# Nanobody replacements against a DUF169 protein

The target was a DUF169 domain-containing protein from Bacillota, possibly one domain of a longer chain. Its site combined helices and loops, and the binder was a 112-residue nanobody.

Target sequence: MLTIKECNEYGRKLKELLLLRYEPIAMKLLENEEQVPEGAVRPKKDLGIHLALCQAFAMVRRQRTCLAMLKEDHWCVWPLISFGLVEIREGEDYYDKVVTANFVEDPEKAKEFFAKSYPRLEYGSYAGLVMAPLATAGFVPDLVLVYLRPAQLRSMLMSVKYKTGELLECKLDSVDSCVHSTIPVIKNGKYNVTVPDPGEYERGLTDEDEMIFSIPGNKLAELVEGLILIEKRGFGFKQLFMEMYTDFPRPLFYNDLFKMWRLDEGEIWKR

Starting nanobody: EVQLVESGGGLVQAGGSLRLSCVASGIISEDTVIAWYRQPPGNERDWVATIWGGMIAYADSVKGRFTVSRDNAKNTLYLQMNSLEPEDTATYYCWDASRNIWGQGTLVTVSS

Folding the sequences together gives this model.
Amino acid sequence: MLTIKECNEYGRKLKELLLLRYEPIAMKLLENEEQVPEGAVRPKKDLGIHLALCQAFAMVRRQRTCLAMLKEDHWCVWPLISFGLVEIREGEDYYDKVVTANFVEDPEKAKEFFAKSYPRLEYGSYAGLVMAPLATAGFVPDLVLVYLRPAQLRSMLMSVKYKTGELLECKLDSVDSCVHSTIPVIKNGKYNVTVPDPGEYERGLTDEDEMIFSIPGNKLAELVEGLILIEKRGFGFKQLFMEMYTDFPRPLFYNDLFKMWRLDEGEIWKR
Amino acid sequence: EVQLVESGGGLVQAGGSLRLSCVASGIISEDTVIAWYRQPPGNERDWVATIWGGMIAYADSVKGRFTVSRDNAKNTLYLQMNSLEPEDTATYYCWDASRNIWGQGTLVTVSS
């Protein structure tokens, strides 16, 4: 079981290994309001405002704020629904109006998408969430979000494959990235990749070249260890550069394969 | 190490105006969240206003009378207080919510 100190060290290590632009975000679900850590900022209570969850993510990763989001702190309806902070009742037509008008043309398909594919926690399971930079968080996270570029994502995927021997499978949506980056991970305990939605760009201060990588809290150590091991093997994020030569040196294990395939005859690769 | 220093407080008659300043010793960017608070004598601190980038929010008790502005070149926030009432008497603080840093406060006394 990870300690707070170990989690903080992994937060610093992630930034170092990947040259991350912003802080990895540690997140923990709260069962009740009494679990809000002392010093955590509450948008409504302390600042007189409501935040979209993507804005809260920006405040944490960019300004290093410890922030708690309970029911009254949210600007956006989708995290309220998805984190189970409000009850969804049969017969409410809000979903049809919103999804049909904006994101799915056919009302029946919109209804089916929301019912089958939209991730959410059971109503009443939690009171909200707390977030902080992973490097300074005062809690062991349930999940970690990392805003990163495709080249940094490549390194994350290399670590996943190195440690598990498996490819990562993700379902992509064009909207609601704050939901897709969090709820599926909480429910299934698997890594996830999410494309930032329009709200991320419009109000969440997300750069156009960023993606979101989600790490289950219990997989954090394994992921970071994989990154360290990949770096030791010469494939770390900082070790790759763009050069255009022919016949530059192969990774050493290629030589064994070329011998096996009898493609090393004539020594055309030795320049 | 950001430090915040408020100034501009003093004694003013009801209906008068004051302009408070909050000067930061470090860099304040457009995405820094800063709030003004006030603590009336013998009471807890009350939220007054928040500024984050172009967004400004005010407590109902001060809407239309108080205005927040920012001078990024000087790392300074201002609180323009107009139509002051005796109930506005308090020590006024600025708070960098992003870094959890408070200024030491400046006293405003509004006489009847």

The site's helices carried Asp46, Leu47, Gln55, Ala58, Met59 and Gln63, and its loops Val41, Gly48, Ile49, Leu51, Arg64, Thr65 and Leu205. Numbering is sequential along each chain, with no antibody scheme. All structures and binding outcomes here were computed, and none was measured. Each variant was built from and compared with the running best, initially the starting nanobody.

## W52Q

W52Q, in CDR2, gave a poorer predicted binder and was dropped. The nanobody's Trp52 had rested against target Leu51, Gln55 and Met59, whereas glutamine held no lasting contact. Binder Thr50 gained packing on target Ile49, and binder Arg99 a hydrogen bond to target Gln63, but these apparently could not replace the broad aromatic ring.

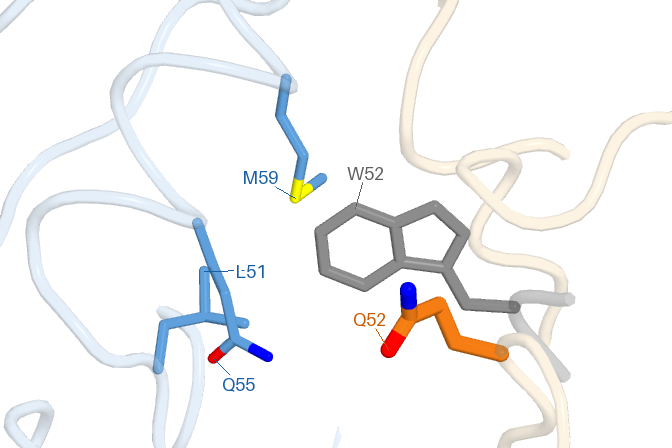
W52Q beside target Leu51, Gln55 and Met59, with the old side chain gray, the new one orange and target residues blue. Throughout, dashed lines are the polar contacts of just the one model drawn; the text follows the consensus of the predictions, so the two can differ.

## M55F

M55F, also in CDR2, was predicted to impair binding and was set aside. Methionine had lain against target Ile49, and phenylalanine lost that contact. Both are hydrophobic, so the flexible chain may have reached where a rigid ring could not.

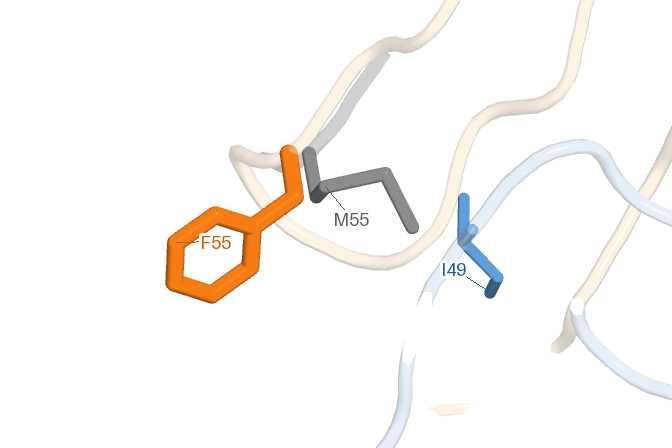
M55F with target Ile49.

## S98T

The CDR3 replacement S98T was expected to be a weaker binder and was not kept. Serine and threonine both packed against target Gln63, so the contacts did not explain the difference.

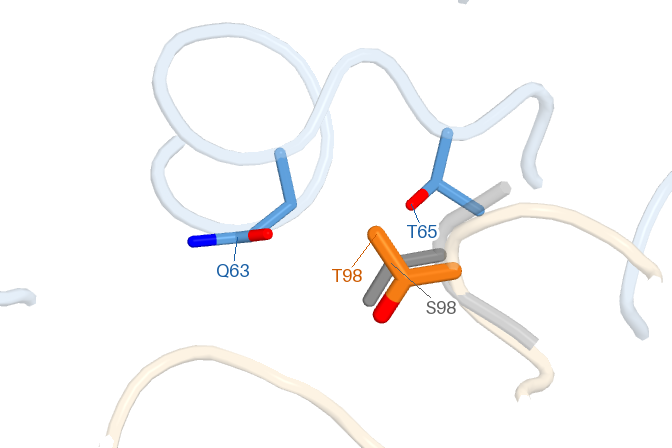
S98T near target Gln63 and Thr65.

## D31L, T32L, V33W and T50K

Together, D31L, T32L, V33W and T50K gave a far poorer predicted binder, which could not be placed reliably and was discarded. In the running best, CDR1's Asp31 formed a salt bridge with target Arg62 and a hydrogen bond with Gln63, which binder Thr32 only grazed. Binder Val33 lay against target Leu47 and Met59, while CDR2's Thr50 packed on Leu47 and hydrogen-bonded to its backbone. Lost polar pairing or crowding could have been responsible, but no replacement was isolated.

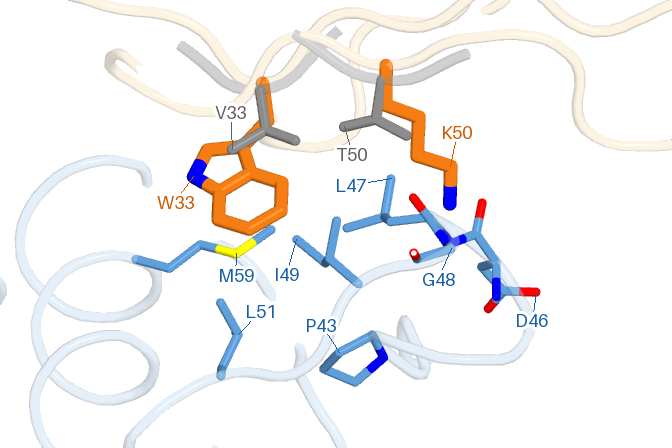
V33W and T50K, laid onto the earlier design's pose, near target Leu47, Ile49 and Met59.

## V33N, T50M, W52R and A97L

The variant carrying V33N, T50M, W52R and A97L was expected to be a much weaker binder and was dropped. No dependable binding arrangement emerged. Binder Val33, Thr50 and Trp52 had covered target Leu47, Leu51 and Met59, while CDR3's Ala97 skimmed Val41, Leu47 and Thr65. Asparagine and arginine plausibly suited this nonpolar surface badly, though the four effects could not be separated.

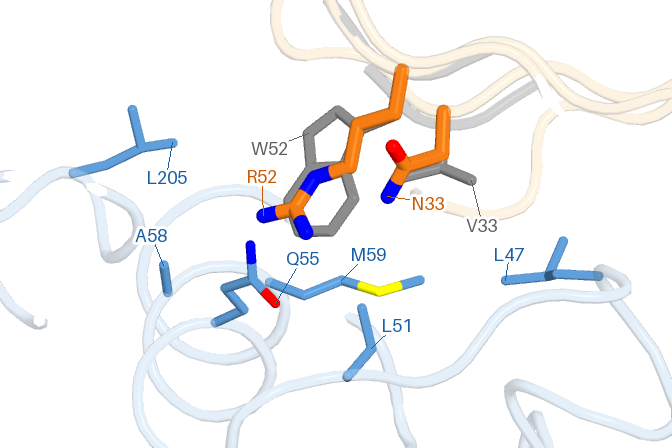
W52R and V33N, overlaid on the earlier pose, with target Leu47, Leu51, Gln55 and Met59.

## S98G

S98G was predicted to improve binding and became the running best. The binder's serine had packed against target Gln63, while glycine only brushed Gln63, Arg64 and Thr65. With no added packing to account for the gain, extra room or backbone freedom in CDR3 was a possible explanation.

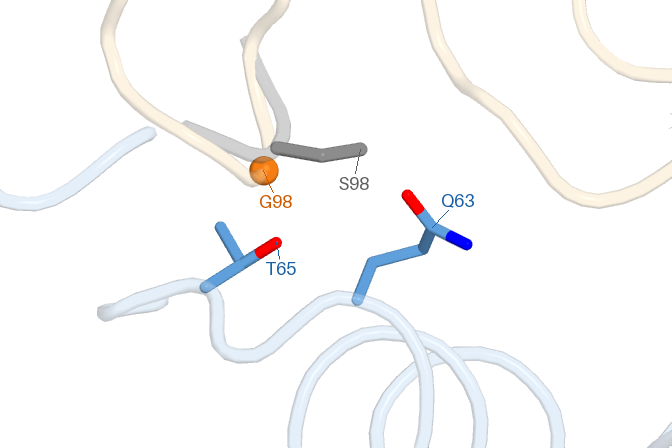
S98G beside target Gln63 and Thr65.

## G98R

G98R was predicted to be very harmful, and glycine stayed. The modelled complex became uncertain. Where glycine had sat lightly against target Gln63, Arg64 and Thr65, arginine may have brought too much bulk, along with a positive charge near Arg64.

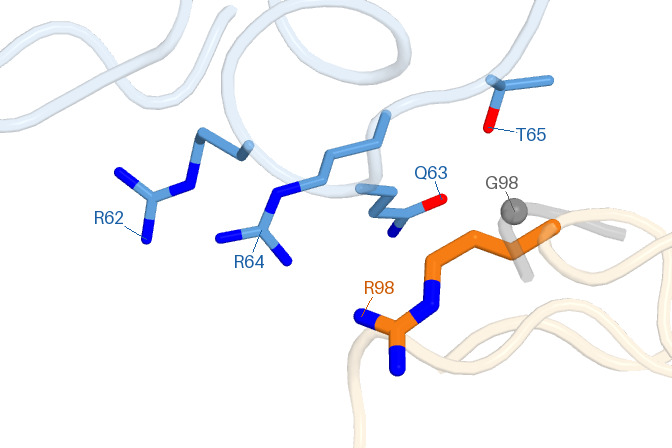
G98R with target Arg62, Gln63, Arg64 and Thr65.

## D31G, T32E, V33I and G98E

Combining D31G, T32E, V33I and G98E was predicted to impair binding severely, and none was retained. The variant had no trustworthy placement. It removed the binder carboxylate paired with target Arg62, added charge at position 32 near Gln63, and enlarged both Val33, against Leu47 and Met59, and Gly98. Crowding at 98 would fit the threonine and arginine results, but remained a guess.

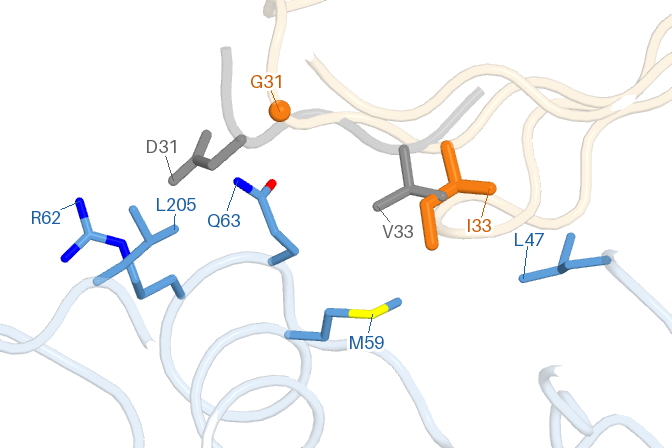
V33I and D31G among target Leu47, Met59, Arg62 and Gln63.

## A97V

A97V, in CDR3, produced a better predicted binder and was carried forward. Alanine had scarcely reached target Val41, Leu47 and Thr65, whereas valine packed against Val41 and Leu47. Its branched side chain probably filled space beside this hydrophobic pair. Elsewhere, binder Trp52 gained contact with target Ala58, and binder Val33 lost Leu47.

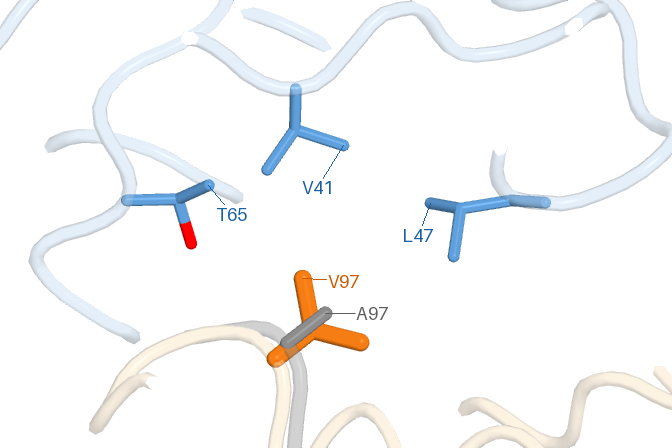
A97V with target Val41, Leu47 and Thr65.

## E30S

E30S, in CDR1, was predicted to be harmless but no help, so the running best stood. Neither side chain engaged the target consistently, which probably explained the tolerance. Binder Asp31 lost packing on target Gln63, and binder Trp52 on Ala58 and Leu205, with little apparent cost.

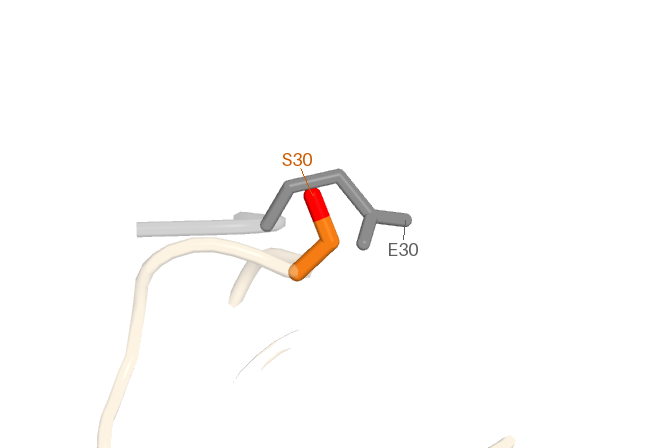
E30S, with no target residue close enough to draw.

## S29V, D31E, T32E and G54E

With S29V, D31E, T32E and G54E, the variant was expected to be a stronger binder and became the running best. Binder positions 29 and 54 made no persistent target contact before or after. Glu31 kept a hydrogen bond from its backbone to target Gln63, but lost Asp31's packing and Arg62 salt bridge. Glu32 formed a salt bridge with target Arg64, where threonine had merely grazed Gln63.

Binder Val33 and Trp52 gained packing on Gln63, Trp52 also hydrogen-bonded to it, and binder Trp95 lost contact with target Leu47. The new charge pair may have helped, but could not be credited alone, and T32E had also appeared in a much poorer predicted binder.

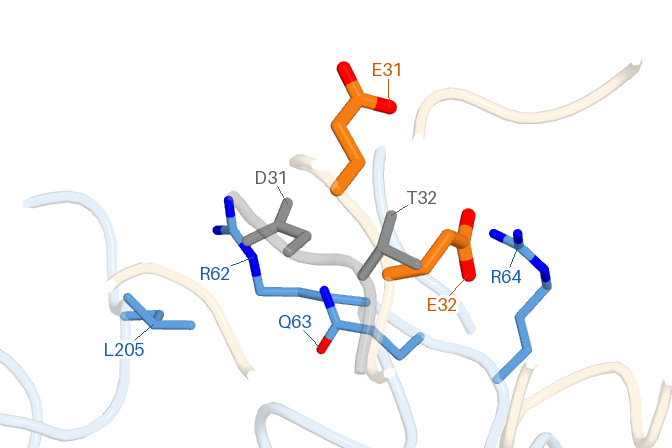
D31E and T32E beside target Arg62, Gln63 and Arg64.

## G98S

Restoring serine with G98S left predicted binding about unchanged, and glycine was kept. In place of glycine's light contacts, serine hydrogen-bonded to the backbone of target Gln63 and packed against Thr65, while binder Trp95 lost target Val41. Glycine's earlier advantage thus seemed to depend on the surrounding sequence.

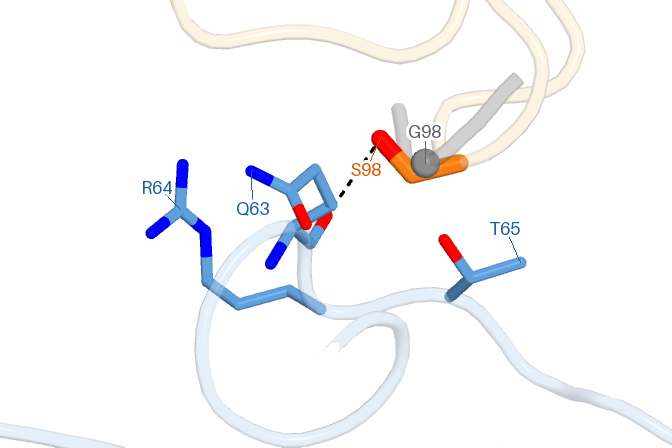
G98S near target Gln63, Arg64 and Thr65.

## T50Y

T50Y gave a far poorer predicted binder and was rejected. Threonine had packed against target Leu47 and hydrogen-bonded to its backbone, while the tyrosine variant found no convincing fit. The ring was probably too large for this close approach, consistent with the combined variants carrying lysine or methionine here.

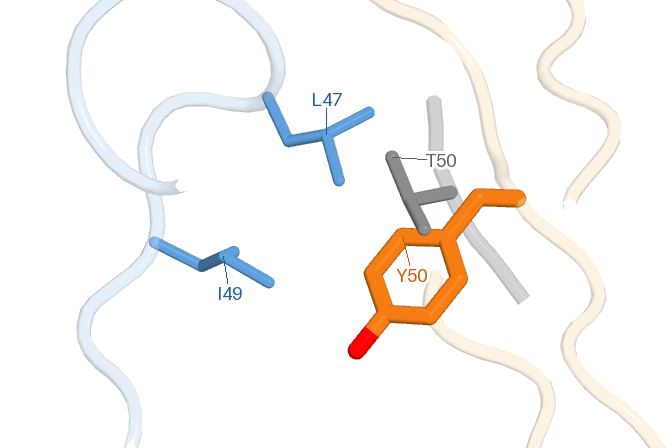
T50Y with target Leu47 and Ile49.

## E31N, E32S, V33F and M55Y

The set E31N, E32S, V33F and M55Y was predicted to be very harmful and was dropped. Its position on the target was unresolved. Binder Glu31's backbone had bonded to target Gln63, Glu32 had paired with Arg64, Val33 had met Met59 and Gln63, and Met55 had touched Ile49. Losing the salt bridge or adding either ring could have mattered.

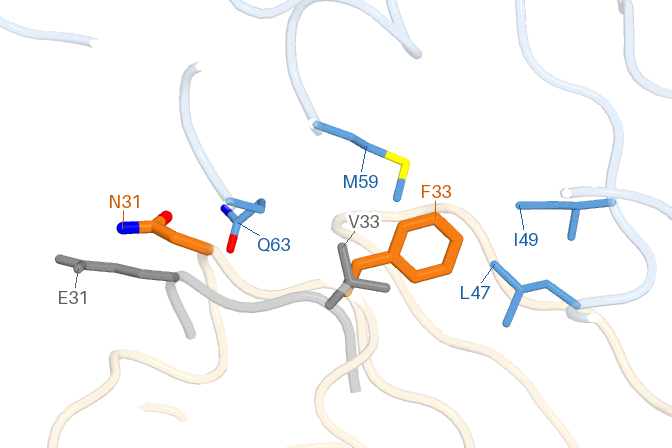
V33F and E31N near target Leu47, Ile49, Met59 and Gln63.

## R99Y

R99Y, in CDR3, was predicted to be roughly neutral and was not adopted. Arginine had placed a positive charge near target Arg64, whereas tyrosine packed against that residue. Binder Val97 lost contact with target Leu47, perhaps offsetting any relief of repulsion.

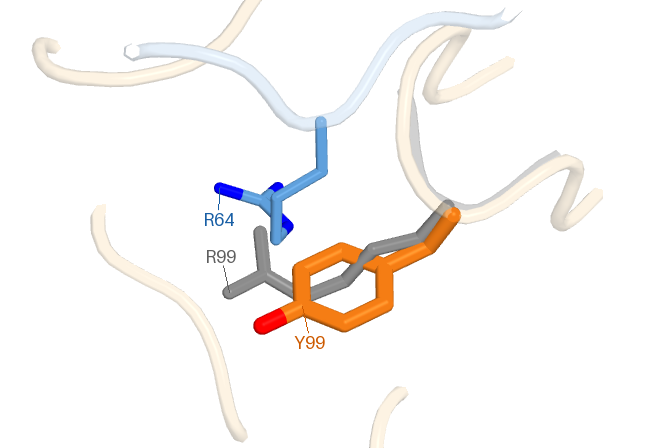
R99Y beside target Arg64.

## The resulting design

The overall best carried S29V, D31E, T32E, G54E, A97V and S98G. It was a far better predicted binder than the start, with a confidently modelled interface.

Final nanobody: EVQLVESGGGLVQAGGSLRLSCVASGIIVEEEVIAWYRQPPGNERDWVATIWGEMIAYADSVKGRFTVSRDNAKNTLYLQMNSLEPEDTATYYCWDVGRNIWGQGTLVTVSS

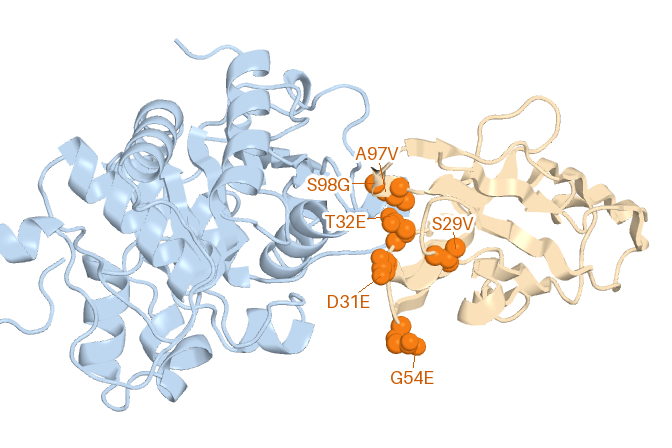
The final complex, with the target pale blue, the binder pale orange and side chains differing from the start as orange spheres.

## What this target wants

The predictions favored shape-matched hydrophobic side chains on the binder: Trp52 across target Gln55, Ala58, Met59, Gln63 and Leu205, flexible Met55 on Ile49, and Val97 against Val41 and Leu47. Compact Thr50 suited target Leu47, offering both packing and a bond to its backbone. Binder Tyr37, Trp47 and Trp95, never varied, met the target's Asp46 backbone, Leu47 and Gly48, and Val41, respectively.

At the polar edge, the favored design paired acidic Glu32 with target Arg64, bonded Glu31's backbone to Gln63 and rested Val33 on Met59 and Gln63, although these positions changed only in groups. Binder position 98 did best with glycine or, in the later sequence, serine, while 30 and 99 tolerated the replacements tried.

The predictions argued against side chains larger than serine at 98, bulk at 50, an aromatic ring at 55 and trading Trp52 for a polar residue. Every variant that replaced Val33 was also a much poorer predicted binder, though always with other replacements present.